Side-chain swaps in a nanobody against a PadR-family protein

This site asks a binder to cover nonpolar surface while accommodating the arginines and glutamates that lie right beside it. It is formed mostly by helices, with a few loop residues, on a transcription regulator PadR N-terminal domain-containing protein from Veillonellaceae. All structures and binding effects described here were computed with a model, not measured.

Target sequence: MDELVTKNQWKRLLTATFILELLLESDSYGNKLEKDIHARTKKIYKPNPNELYPVLRLMEERGFVKSQWDSPDKRSKRIYQIMDTGREAYPYMKDKVLEWVERFEKFITAVRDAFSK

Starting nanobody (VHH): EVQLVESGGGVVQPGGSLRLSCAASGFSISTYFFYWYRQAAGIERELIARIFTNGNADYVDSVKGRFTISRDNSENTMYLQMNSLRAEDTGLYYCAAFNPRFIQNFDEDYWGQGTLVTVSS

Structure prediction before any mutation:
Amino acid sequence: MDELVTKNQWKRLLTATFILELLLESDSYGNKLEKDIHARTKKIYKPNPNELYPVLRLMEERGFVKSQWDSPDKRSKRIYQIMDTGREAYPYMKDKVLEWVERFEKFITAVRDAFSK
Amino acid sequence: EVQLVESGGGVVQPGGSLRLSCAASGFSISTYFFYWYRQAAGIERELIARIFTNGNADYVDSVKGRFTISRDNSENTMYLQMNSLRAEDTGLYYCAAFNPRFIQNFDEDYWGQGTLVTVSS
């Protein structure tokens, strides 16, 4: 098995895991989720709409979240909320993210050591 | 090896019924979410039904009251009972599975090869 995943796979899992973490705290909408992920990563990572909304659509399809317009008349914001299945999935997703972080740290250390000799 | 194999497709008259099966091998279905998708010619694949580990199920509006998704953990198989079939139900039907406890890649599901359902006079 590869020690590293593709950039897209990692970004999608990371984004989905942050979305669940944020929705565990409160219902939200796409623009706020972008800003909150950015703040939560100390302004290092901000998913753009082309990254964020496909992840949200998949999460809704899997039943982790549900969404509705903030009002039937205006449809100004699509409000997302976590479902019980998303609450169940979150700890496993977080554990997988942390597993990948550990592997990335080992890889980065190995590369740094190889080029510092 | 992990596999999903659909069966039960065929040709049926409008108003008729079919029962699709999705047999799993290489893993236990008890911890998986299951999904049925269909794909009509020239159209993107659409989710039509899903069932979670607790037995709760959801359906899109076009199949509610006509289709029932179910699972049988002892046979390692899940089913789609399709009643009151209409011409617009014609398409290739796929089952898919996702395990929230074993996430290797967020956007990878296990998929079957599909079974064809044709509703015609």

Residues are numbered sequentially along each chain, not by an antibody scheme. Every swap was made in the binder, and each mutant was compared with the running best, initially the starting nanobody.

Mutant 1. F106E replaced a CDR3 phenylalanine that lay against target R12, L13, A16, L58, M59, F64 and M93, and whose backbone hydrogen-bonded to target R62. Computed binding went down sharply. The model could not place the mutant reliably, so its contacts were unknown. A carboxylate probably paid too much for shedding water in this largely hydrophobic pocket.

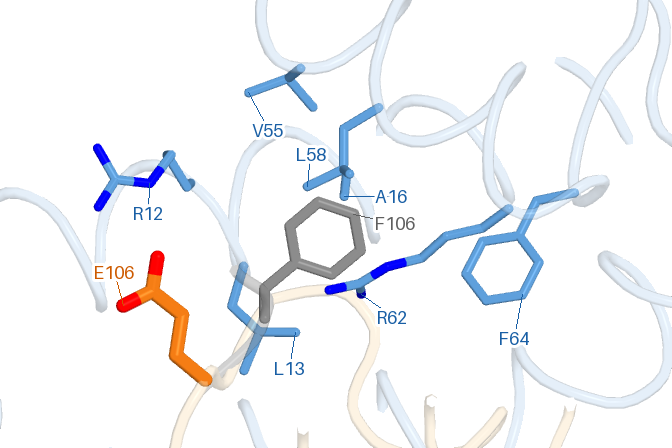
F106E laid onto the earlier pose, with the old side chain gray, the new one orange, and target residues including R12, A16, L58 and F64 blue. In every panel, a dashed line is a polar contact in that particular model; the text follows the consensus of the predictions, so the two can differ.

Mutant 2. R101S shortened a CDR3 arginine that rested on target Y92. The mutant was predicted to bind far worse, and no trustworthy complex emerged. Arginine can lay its long chain and flat guanidinium group along an aromatic ring, and serine was presumably too short to do the same.

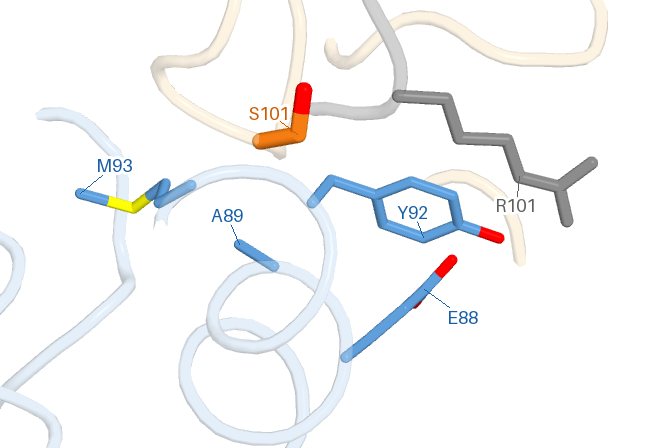
R101S superimposed on the earlier pose, beside target E88, A89, Y92 and M93.

Mutant 3. E108R reversed the charge of a CDR3 residue that only grazed target Q9 and R62. Computed binding was essentially unchanged, and the starting nanobody remained the running best. The arginine found no lasting partner on the target, which suggested that one marginal side chain had been traded for another.

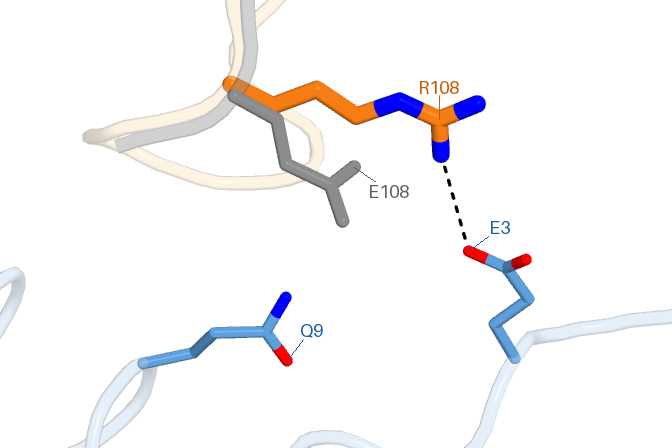
E108R with target E3 and Q9.

Mutant 4. F33W enlarged a CDR1 ring that sat against target F64 and T85. This mutant was predicted to bind far better and became the running best. The tryptophan kept both contacts and also reached target R62. Elsewhere, binder I103 met target F64, and binder E108 settled against target R62. The broader indole likely filled the space between the chains more completely and may have helped seat CDR3.

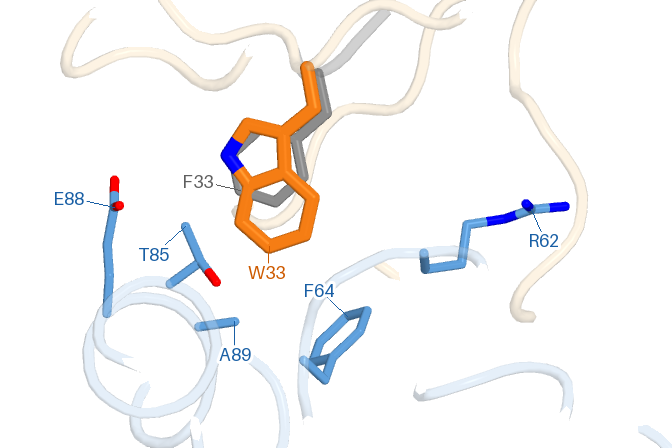
F33W among target R62, F64, T85, E88 and A89.

Mutant 5. F52L, made with W33 now in place, changed a CDR2 phenylalanine that covered target G63 and T85. Computed binding fell steeply, leaving no dependable bound structure. Glycine leaves the backbone exposed, and a flat ring probably lay on that shallow surface better than a branched leucine could.

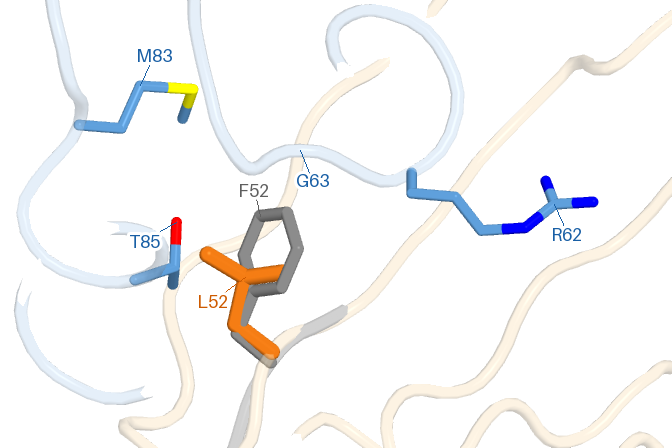
F52L overlaid on the earlier pose, with target R62, G63, M83 and T85.

Mutant 6. Y35Q altered a CDR1 tyrosine that leaned on target R62 and hydrogen-bonded to its backbone. The prediction was for much worse binding, with the nanobody's placement uncertain. Glutamine can also donate a hydrogen bond, but it likely lacked the reach and the rigid ring that let tyrosine do both jobs.

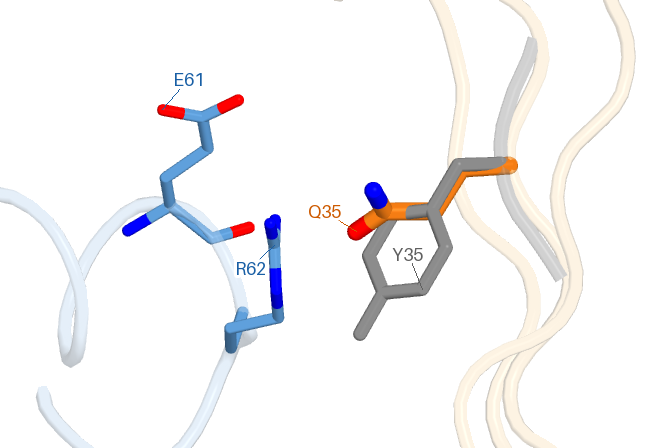
Y35Q set on the earlier pose, near target E61 and R62.

Mutant 7. F52N put a small amide in place of the CDR2 ring lying over target G63 and T85. The mutant was predicted to bind far worse and could not be positioned with confidence. Since both a nonpolar and a polar replacement had fared badly, the broad aromatic face seemed to be what mattered.

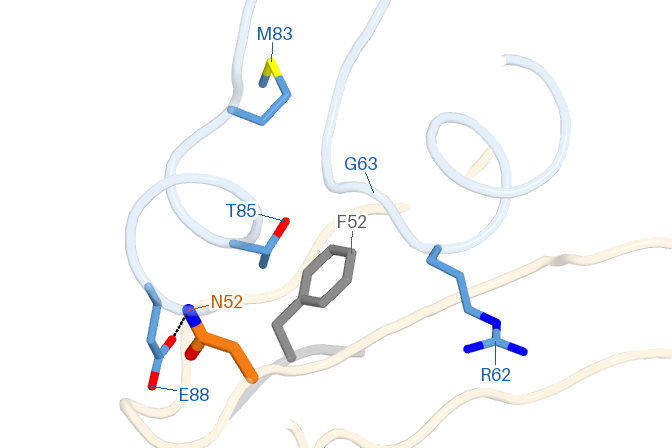
F52N with target R62, G63, M83, T85 and E88.

Mutant 8. R101L exchanged the CDR3 arginine on target Y92 for a medium-sized hydrophobic residue. Computed binding dropped a long way, and the modelled complex was too uncertain to interpret. Nonpolar bulk alone apparently could not stand in for arginine. Its length may have counted, as may its positive charge near target E88.

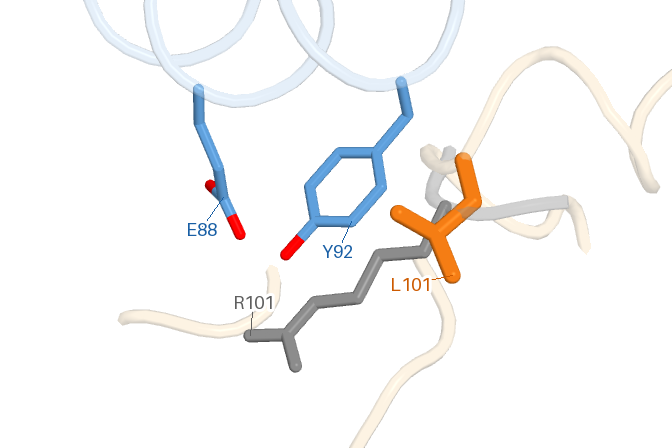
R101L placed on the earlier pose, next to target E88 and Y92.

Mutant 9. W33L removed the CDR1 indole that spanned target R62, F64 and T85. Binding was predicted to be far worse. Leucine held on to T85 alone. Binder Y37 lost a hydrogen bond to target R62, and binder I103 and E108 came away from target F64 and R62, respectively. New contacts from binder P100, I103 and F106 to target A89, Y92 and M59 did not compensate. The order of tryptophan over both phenylalanine and leucine suggested a need for a wide side chain here.

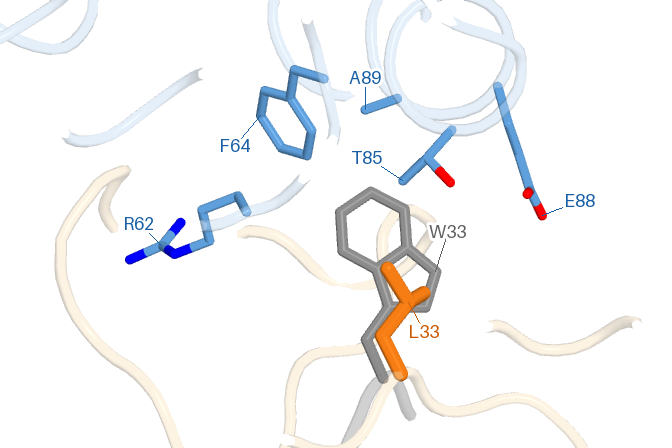
W33L among target R62, F64, T85, E88 and A89.

Mutant 10. R101A cut the CDR3 side chain lying along target Y92 back to a methyl group. Computed binding went down heavily, and the model settled on no credible arrangement. Together with serine and leucine, alanine pointed to a specific need for arginine's reach or charge, although the Y92 contact alone did not explain so large a loss.

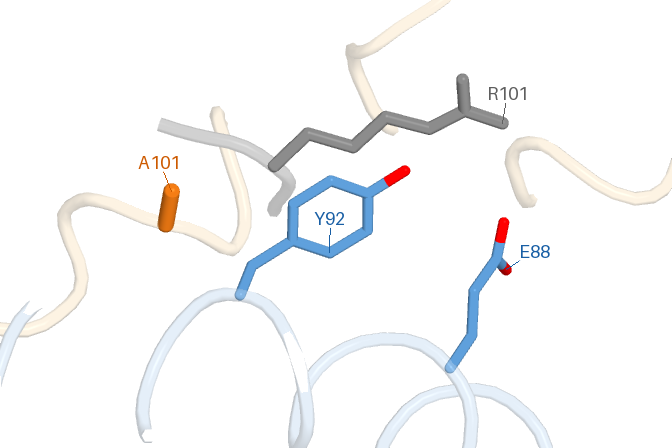
R101A with target E88 and Y92.

Mutant 11. E108N neutralized and shortened a CDR3 glutamate that, in the running best, touched target R62 and formed a salt bridge with it, but also sat close to the like charge of target E61. The mutant was predicted to bind better, and the swap was carried forward with F33W. Asparagine hydrogen-bonded to target R62. It probably relieved the repulsion from E61 while keeping hold of R62, whereas the earlier arginine had removed the acid without providing a contact.

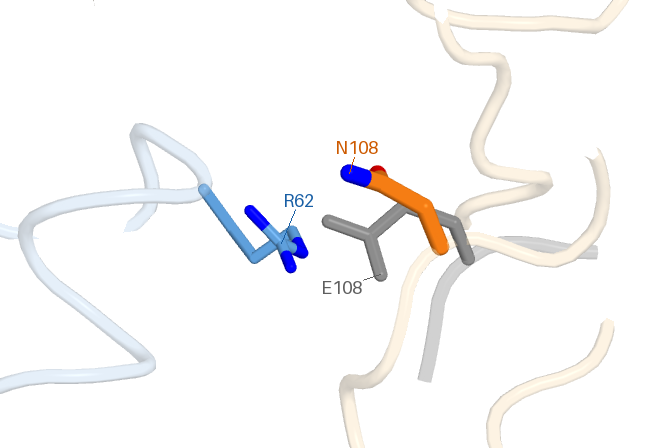
E108N beside target R62.

Mutant 12. Y35R placed a positive charge where the CDR1 tyrosine pressed against target R62 and bonded to its backbone. A large fall in computed binding followed, with no reliable geometry to inspect. Repulsion from R62 may have contributed, but neutral glutamine had also done badly, so loss of the ring and its well-placed hydroxyl was the simpler explanation.

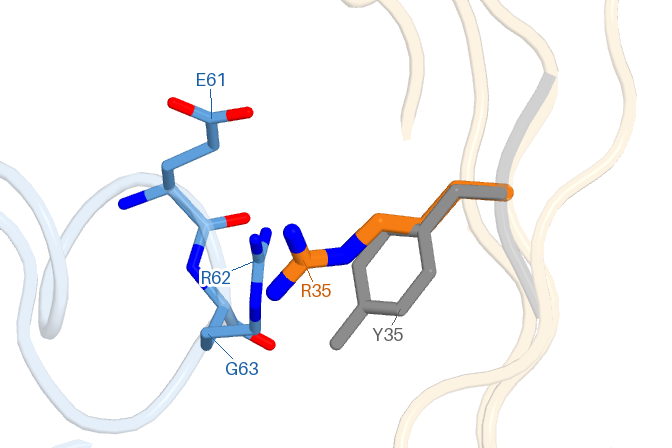
Y35R laid over the earlier pose, with target E61, R62 and G63.

Mutant 13. D58W introduced a large aromatic group at a CDR2 aspartate that only brushed target M83. The mutant was predicted to bind much worse, and its position on the target was unresolved. So faint a contact did not account for this. The indole may have crowded the edge of the interface, or the aspartate may have supported the shape of CDR2.

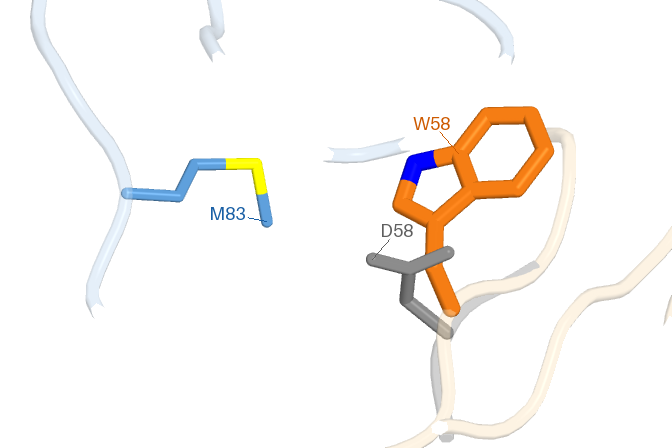
D58W superimposed on the earlier pose, near target M83.

Mutant 14. F106L put a smaller hydrophobic side chain at the CDR3 position that now touched target R12, L13, A16, L58, F64 and M93, with a backbone hydrogen bond to target R62. Computed binding went up, making this the running best. Leucine retained R12, A16, L58 and the backbone bond. Binder framework residue L47 gained contact with target E61, while binder W33 lost target R62 and binder I103 lost target F64. The sparser contacts did not by themselves explain the gain. Leucine perhaps fitted the pocket more easily while preserving the nonpolar character that glutamate had lacked.

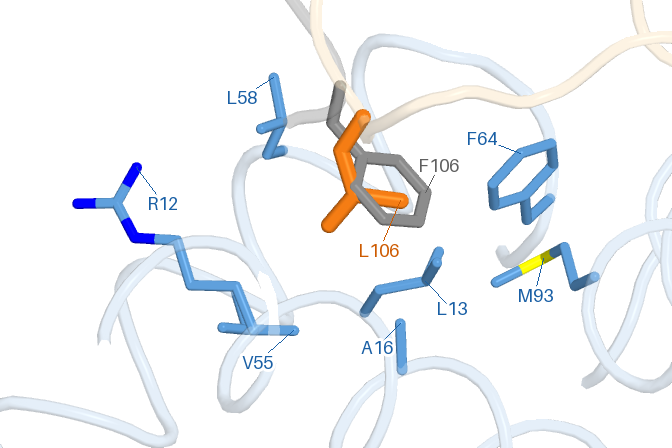
F106L among target R12, L13, A16, V55, L58, F64 and M93.

Mutant 15. N108L replaced the CDR3 amide that hydrogen-bonded to target R62 with a hydrocarbon of similar size. Predicted binding held about level, so N108 was retained. Leucine lay against R62 without the bond. Binder R101 gained a salt bridge to target E88, and binder N105 and D107 engaged target Q9, but binder F98 lost touch with target R62. These changes may have cancelled out, and either neutral residue seemed adequate as long as it reached R62.

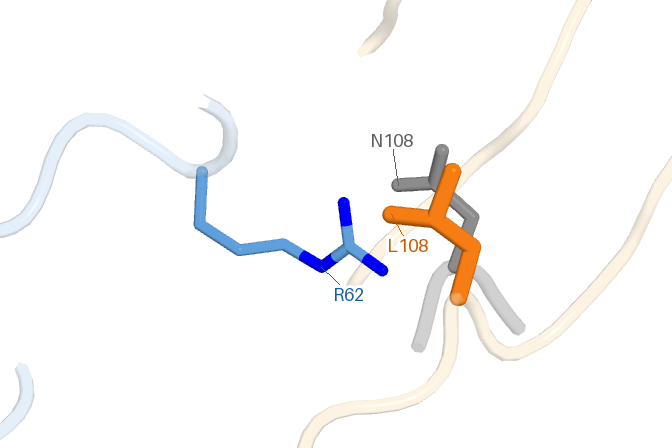
N108L beside target R62.

Mutant 16. F98I substituted a β-branched side chain for a CDR3 ring that contacted target R62 and F64. Computed binding was much lower. Isoleucine only skimmed R62 and no longer met F64. Binder N108 also lost its hydrogen bond to target R62, although binder I103 regained target F64. The ring probably both covered this patch and held R62 in position for its other partners.

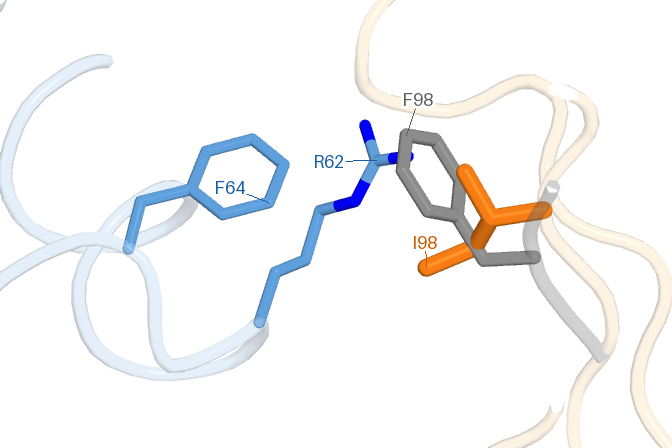
F98I with target R62 and F64.

Mutant 17. F34L changed a CDR1 phenylalanine that had no persistent contact with the target. The mutant was predicted to bind about as well as the running best, and the swap was not kept. Leucine likewise stayed off the target, while binder W33 picked up target R62 and binder F52 picked up target M83. Position 34 likely faced into the nanobody, where either hydrophobic residue could serve.

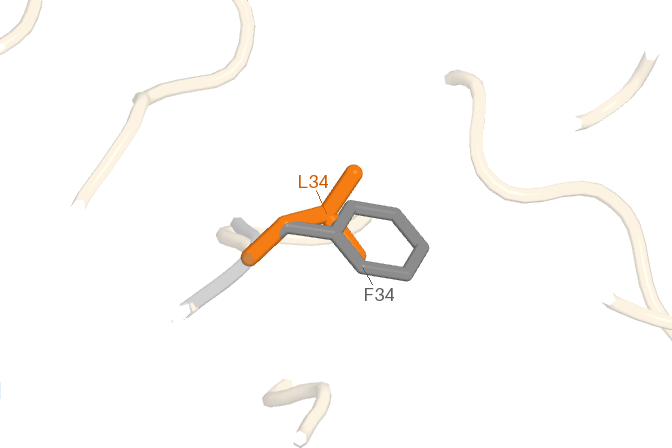
F34L, with no target residue close enough to be drawn.

The best design overall was mutant 14, carrying F33W+F106L+E108N. It was predicted to bind far better than the starting nanobody, and its interface was modelled with confidence.

Final sequence: EVQLVESGGGVVQPGGSLRLSCAASGFSISTYWFYWYRQAAGIERELIARIFTNGNADYVDSVKGRFTISRDNSENTMYLQMNSLRAEDTGLYYCAAFNPRFIQNLDNDYWGQGTLVTVSS

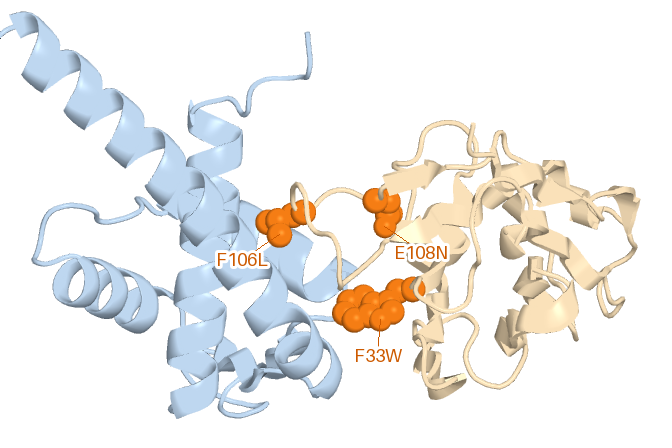
The whole final complex, with the target pale blue, the binder pale orange, and the side chains that differ from the start as orange spheres.

The predictions favor a binder that surrounds target R62 and the adjoining G63, F64 and T85 with aromatic side chains. On the binder, that means tryptophan at 33 over F64 and T85, tyrosine at 35 bonded to the R62 backbone, phenylalanine at 52 across G63 and T85, and phenylalanine at 98 against R62 and F64. In CDR3 they also favor arginine at 101 along target Y92, a nonpolar residue at 106 (leucine ahead of phenylalanine) against target R12, A16 and L58, and a neutral residue at 108, such as asparagine or leucine, that reaches target R62 without repelling target E61. Binder Y37, L47 and R50 around target E61, I103 on target M93 and Q104 on target K96 completed the modelled interface, but their importance was not tested.

The changes to avoid, according to the same predictions, are replacing the rings at binder positions 33, 35, 52 and 98 with nonaromatic side chains, shortening R101, burying an acid at 106 and placing a bulky indole at 58.